The target was a DUF1311 domain-containing protein from Paraburkholderia.

Target sequence: MIRHTRFLYLLALLPVFSIAKTVYSGEFDYHYFKSPEAYFSGRTAAEVARMCNSGEHASNDDLAQCSHLKFNKTSRRLESNLKAVRMKNASVDKSLRASGNPQASPFFEKAQSAWEAYRDNECYSETYAMGGAAEREIFFWECMASITDSRVKELDQLLTN

Starting minibinder sequence: MTIPEIIEKLADEGEKRRAEVLFKYFQSVIANGSVSKEQGELILAKLKKFFERILKNQEDDAQ

Backbone model:
């Protein structure tokens, strides 16, 4: 039992060695995907944009990294909106404390954390439901970008009210 | 709306181009038999919902 367990642990380490997303047809962790900056190293932003906008001669990895780049852009917008909401909540919390009322900030942070878990798991679930489609990564990053963009808009509305 | 109709309504050229590339690619995967009929139908249904969300986000930006 114990000897077979150590042997099985050695086999389980293979995913750690491989890292490459293209050989990883089962479950994946998107935090290990190569960044668009590293992937497109040596190309200008204009060259990347032309390739992503045309799709001509684009490999699956190219298309996935185009979608990943879109997610990163949307994530930066989300970070900007989160900063603004947090500043607004800090001001509101000061007034709430003065009147002995509950604070808004802790619950916003819980809601944001739950939203992030929702986004990640929704995109994993939808991607895995596509089965053996080789381009699951393209869809995954588009899903991540799209849900994040929707959240950016929700926070925009919060900030303008 | 059909997927081609949704794509045509996207205003952002980069968004439209990417949607066209994804749609054409998955149609090719389905046509060459790389996935089952059931998986192909699921892929197209998910793509449609996904492109509808992009279109909705575009419409929200215009307001």

All structures and binding changes were computed predictions for each variant, not measurements.

The first step, p.Lys46Ile in binder helix 3, was predicted to be highly beneficial. Lys46 had rested against target Phe139, and isoleucine kept that contact while also reaching target Glu126. A branched hydrocarbon probably suited the aromatic ring better than a charged side chain did. Elsewhere, binder Gly14 gained a backbone hydrogen bond with target Asn53, and binder Arg18 settled against target Leu63 and Ile138. Binder Val21, Leu22 and Tyr25 lost interactions with target Gly55, Glu142 and Asn60, respectively. The variant became the current lead.

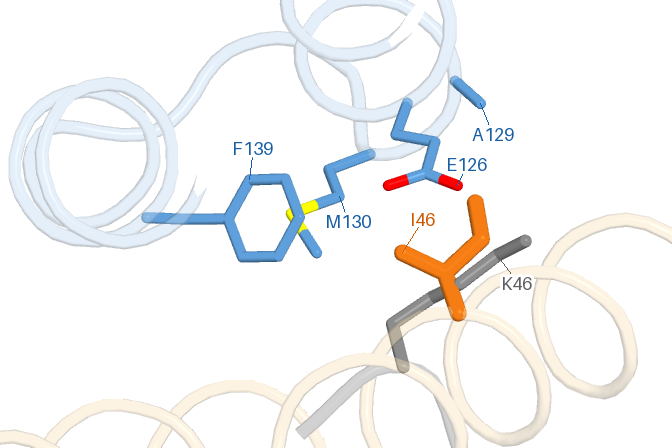
The p.Lys46Ile site, with the old side chain in gray, the new one in orange, and target Glu126, Ala129, Met130 and Phe139 in blue. Here and below, any dashes link polar atoms that lie close in one sampled model; the description keeps to bonds found in a majority of the models.

With p.Asn57Ser, farther along helix 3, predicted binding was much weaker. Asn57 had hydrogen-bonded to target Ser150 and the backbone of Ser146, while lying against Asp149 and Lys153. Serine bonded to the latter two target residues instead. The longer amide apparently bridged this target helix in a way that a short hydroxyl could not, and asparagine was retained.

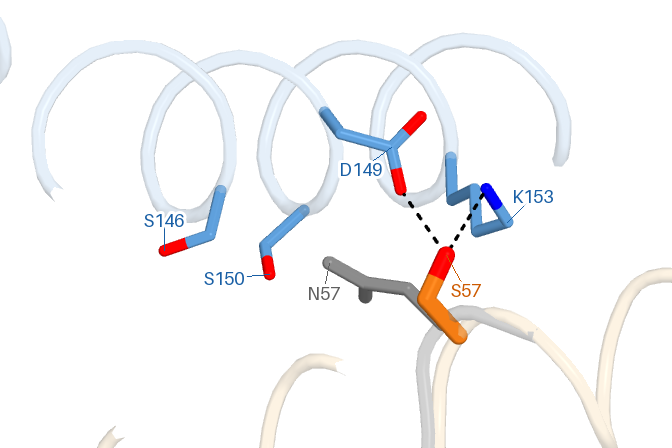
Replacement p.Asn57Ser beside target Ser146, Asp149, Ser150 and Lys153.

In helix 2, p.Arg17Val was predicted to be advantageous. Arg17 had only grazed target Ser54 and Gly55, whereas valine sat against Ser54. A compact side chain may have fitted this end of a target helix better than a long, flexible one. The gain came despite the loss of hydrogen bonds from binder Gly14 and Arg18 to the target backbone at Asn53 and Cys52, respectively. Val17 was carried forward.

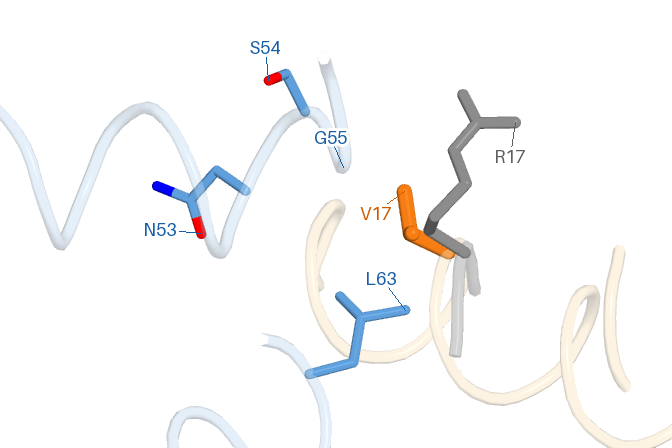
Target Asn53, Ser54, Gly55 and Leu63 around p.Arg17Val.

The variant carrying p.Phe50Leu in helix 3 was predicted to bind more tightly and became the current lead. Both side chains lay against target Phe139 and Glu142, so the contacts did not explain the difference. Leucine may simply have been easier to accommodate while keeping the position nonpolar.

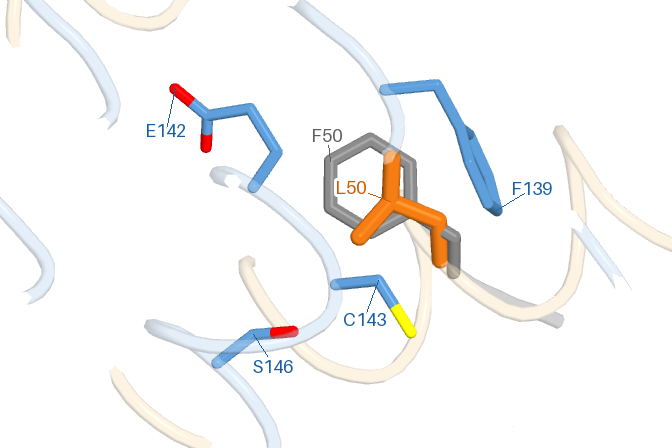
Replacement p.Phe50Leu with target Phe139, Glu142, Cys143 and Ser146.

The next step, p.Tyr25Leu in helix 2, was predicted to be harmful. Tyrosine had touched both Ala133, in a target loop, and Glu135, in the adjoining helix. Leucine reached only Glu135, although that difference alone did not establish a cause. The current lead kept Tyr25.

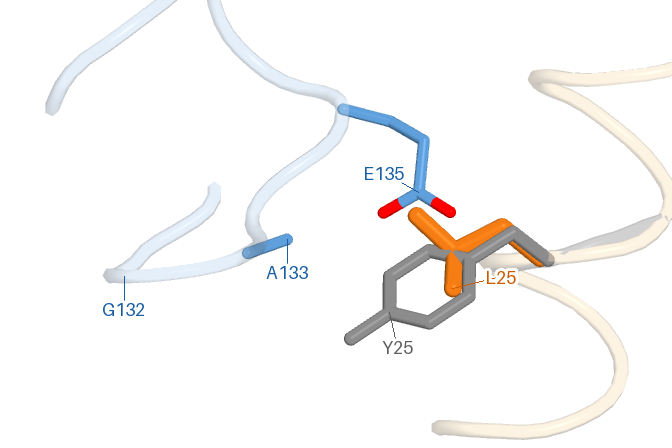
Replacement p.Tyr25Leu near target Gly132, Ala133 and Glu135.

Introducing p.Leu22Lys into helix 2 weakened predicted binding. Leu22 had nestled among target Glu135, Ile138 and Phe139, and lysine kept only the two hydrophobic partners, which were presumably poor neighbors for a charge. Binder Arg18 also came near the similarly charged target Lys70, while binder Ile54 gained contact with target Glu142. The replacement was dropped.

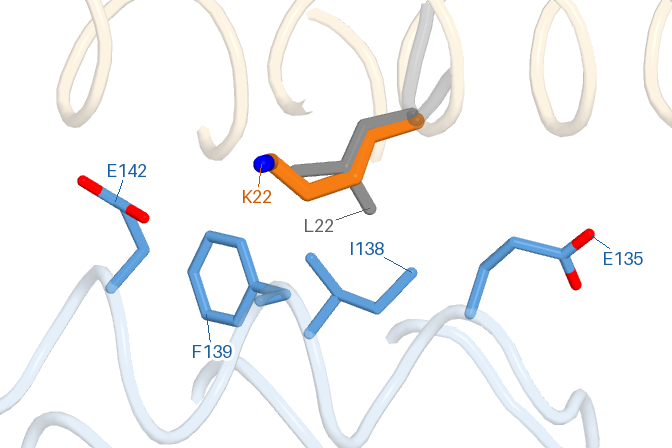
Target Glu135, Ile138, Phe139 and Glu142 around p.Leu22Lys.

The charge reversal p.Arg18Glu, also in helix 2, was predicted to be severely damaging. Arg18 had formed a salt bridge with target Glu142 and a hydrogen bond with Ser67, while lying along target Leu63, Cys66 and Ile138. The variant could not be placed reliably on the target, leaving its contacts unknown. Trading attraction to Glu142 for repulsion was a plausible cause, and arginine stayed.

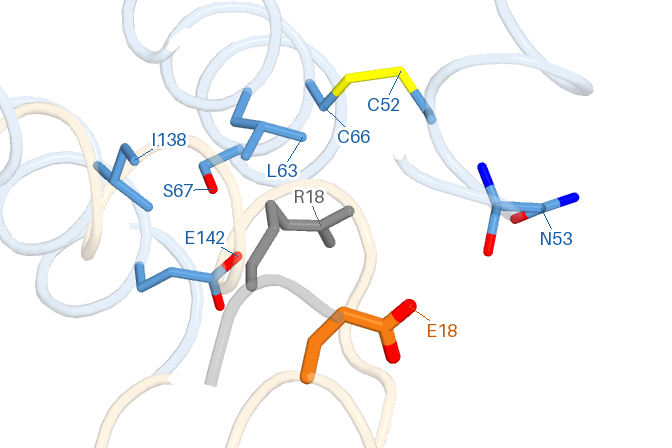
The p.Arg18Glu variant superimposed on the earlier design's pose, with target residues including Leu63, Ser67, Ile138 and Glu142.

Replacement p.Tyr25Phe was predicted to be neutral. Phenylalanine met target Ala133 and Glu135 just as tyrosine had, suggesting that the hydroxyl contributed little here. The current lead was unchanged.

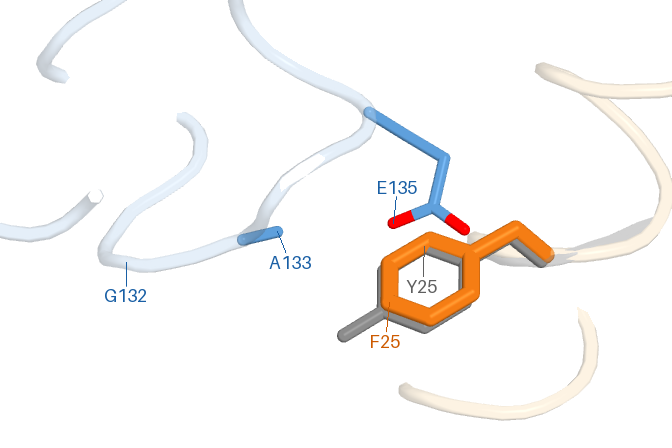
Replacement p.Tyr25Phe beside target Gly132, Ala133 and Glu135.

In the following step, p.Glu13Pro was predicted to be tolerated. Glu13, in binder helix 2, had made only glancing contact with target Asn53, and proline leaned on that residue more fully. Proline often disrupts helices but is more readily accepted near their beginnings, which may have applied here. It was not carried forward.

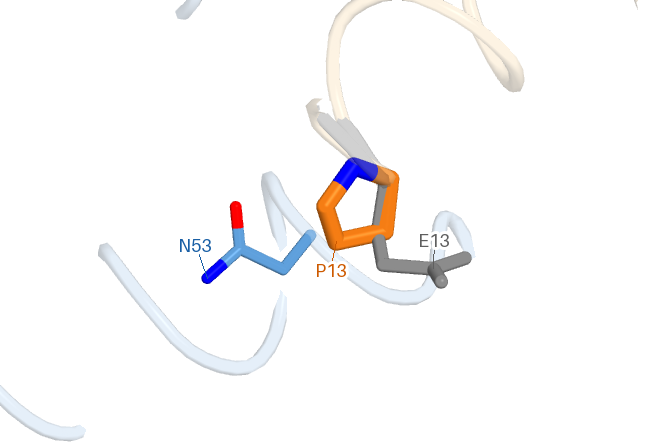
Replacement p.Glu13Pro next to target Asn53.

Predicted binding was about the same after p.Val21Ile in helix 2. Valine had rested on target Leu63, while the larger isoleucine merely brushed Leu63, Glu135 and Ile138. The extra carbon seemed to provide no closer fit, and the current lead retained valine.

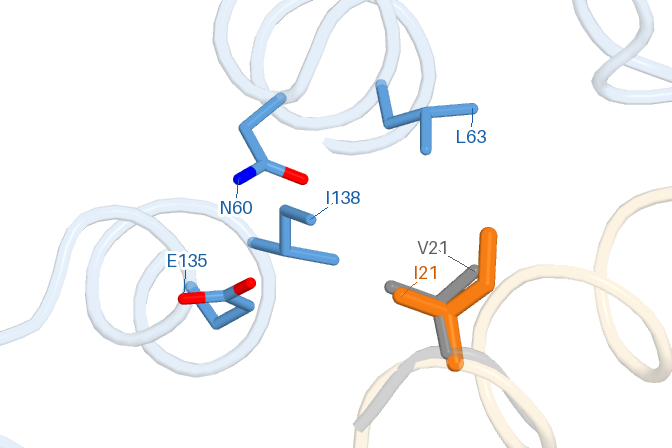
Target Asn60, Leu63, Glu135 and Ile138 around p.Val21Ile.

Replacement p.Arg18Lys was predicted to be harmless. Lysine preserved the salt bridge to target Glu142, the hydrogen bond to Ser67 and the contacts with Leu63 and Ile138, though not with Cys66. Binder Val17 additionally reached target Gly55, binder Asn57 bonded to target Asp149, and binder Val21 left target Leu63. Set beside the glutamate result, this suggested that a positive charge on a long side chain mattered more than arginine's particular end group. Arg18 remained in the current lead.

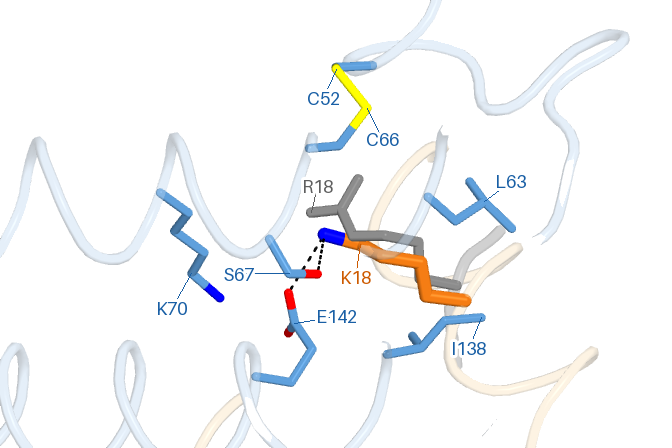
Replacement p.Arg18Lys among target residues including Leu63, Cys66, Ser67, Ile138 and Glu142.

The p.Tyr25Ser variant was predicted to bind about as tightly as the current lead and was not adopted. Serine gave up target Ala133 but stayed against Glu135 and hydrogen-bonded to it. The aromatic ring therefore appeared dispensable.

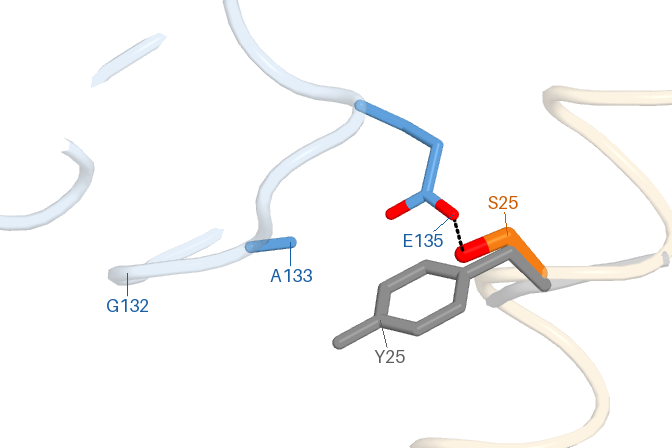
Target Gly132, Ala133 and Glu135 near p.Tyr25Ser.

At the adjacent helix 2 position, p.Phe26Val was predicted to be neutral. Phe26 had covered target Met130 and Ala133, whereas valine scarcely reached Met130. A new hydrogen bond from binder Tyr25 to the backbone of target Met130 may have offset the lost packing. Phenylalanine was kept.

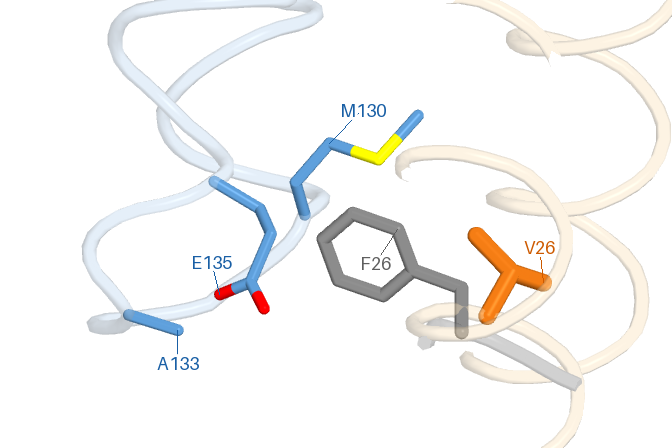
Replacement p.Phe26Val with target Met130, Ala133 and Glu135.

Replacement p.Tyr25Asp left predicted binding essentially unchanged. Aspartate lost tyrosine's contact with target Ala133 and remained against Glu135, bringing two negative charges together without an evident penalty. Loss of Ala133 thus seemed insufficient to account for the leucine result. The current lead stood.

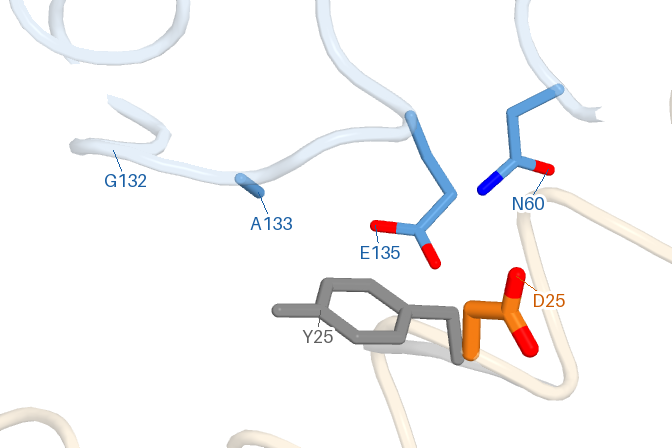
Target Asn60, Gly132, Ala133 and Glu135 around p.Tyr25Asp.

In helix 3, p.Gln39Glu was predicted to be tolerated. Gln39 had hydrogen-bonded to the backbone of target Ala129. Glutamate, lacking the amide's donor group, found no lasting partner on the target, and binder Phe26 also lost touch with target Ala133. Neither interaction appeared essential, but the replacement offered no gain and was set aside.

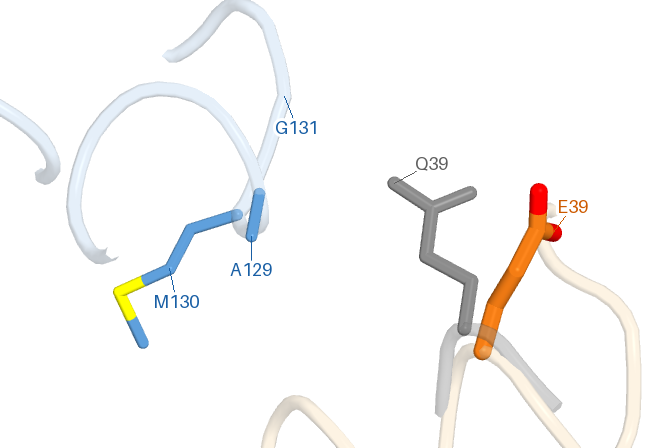
Replacement p.Gln39Glu near target Ala129, Met130 and Gly131.

Replacement p.Tyr25Lys was predicted to be harmless, and the current lead stayed as it was. Of tyrosine's target partners, Ala133 and Glu135, lysine kept only Glu135 and formed no salt bridge with it. Since either charge was accepted, electrostatics probably mattered little at this position.

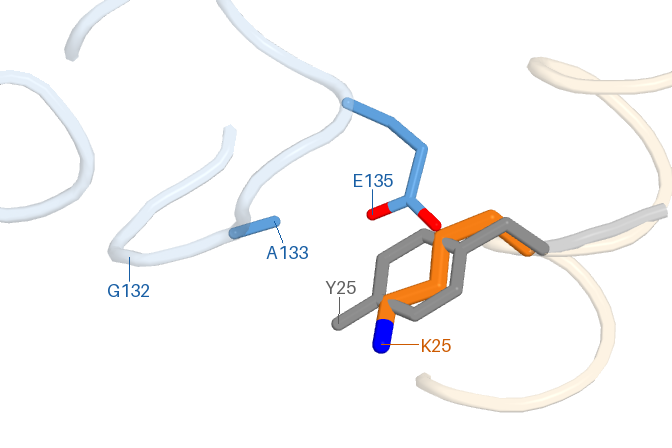
Replacement p.Tyr25Lys beside target Gly132, Ala133 and Glu135.

The best design in the series combined p.Arg17Val, p.Lys46Ile and p.Phe50Leu. Its interface was modeled with confidence, and its predicted binding was much stronger than that of the starting design.

Final sequence: MTIPEIIEKLADEGEKVRAEVLFKYFQSVIANGSVSKEQGELILAILKKLFERILKNQEDDAQ

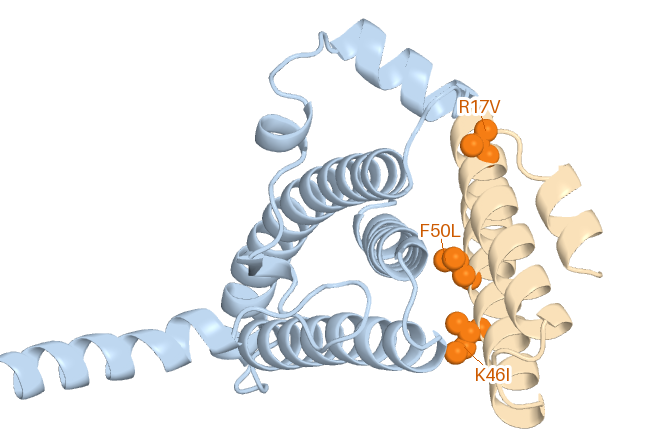
The whole final complex, with the target in pale blue, the binder in pale orange and the side chains that differ from the start as orange spheres.

Overall, the predictions favored aliphatic side chains around target Met130, Ile138 and Phe139. Binder Leu22, Ile46 and Leu50 supplied them, alongside Ile43 and Leu47, which were not varied. Lysine was disfavored at binder positions 22 and 46, and leucine was preferred to phenylalanine at 50. At binder position 17, facing target Ser54, compact valine was preferred to arginine.

Among polar contacts, the predictions favored a long, positively charged residue at binder position 18 to meet target Glu142 and Ser67, and asparagine at 57 to bond with target Ser146 and Ser150. Glutamate at 18 and serine at 57 were the replacements most clearly to avoid. Modeled salt bridges also joined binder Glu15 to target Lys70, binder Lys49 to target Glu122 and Glu126, and binder Asp61 to target Lys153, but their importance went untested. Binder positions 13, 21, 26 and 39 each accepted the one alternative tried. Position 25 accommodated aromatic, small polar and charged side chains, and only leucine was predicted to weaken binding there, for reasons the contacts did not reveal.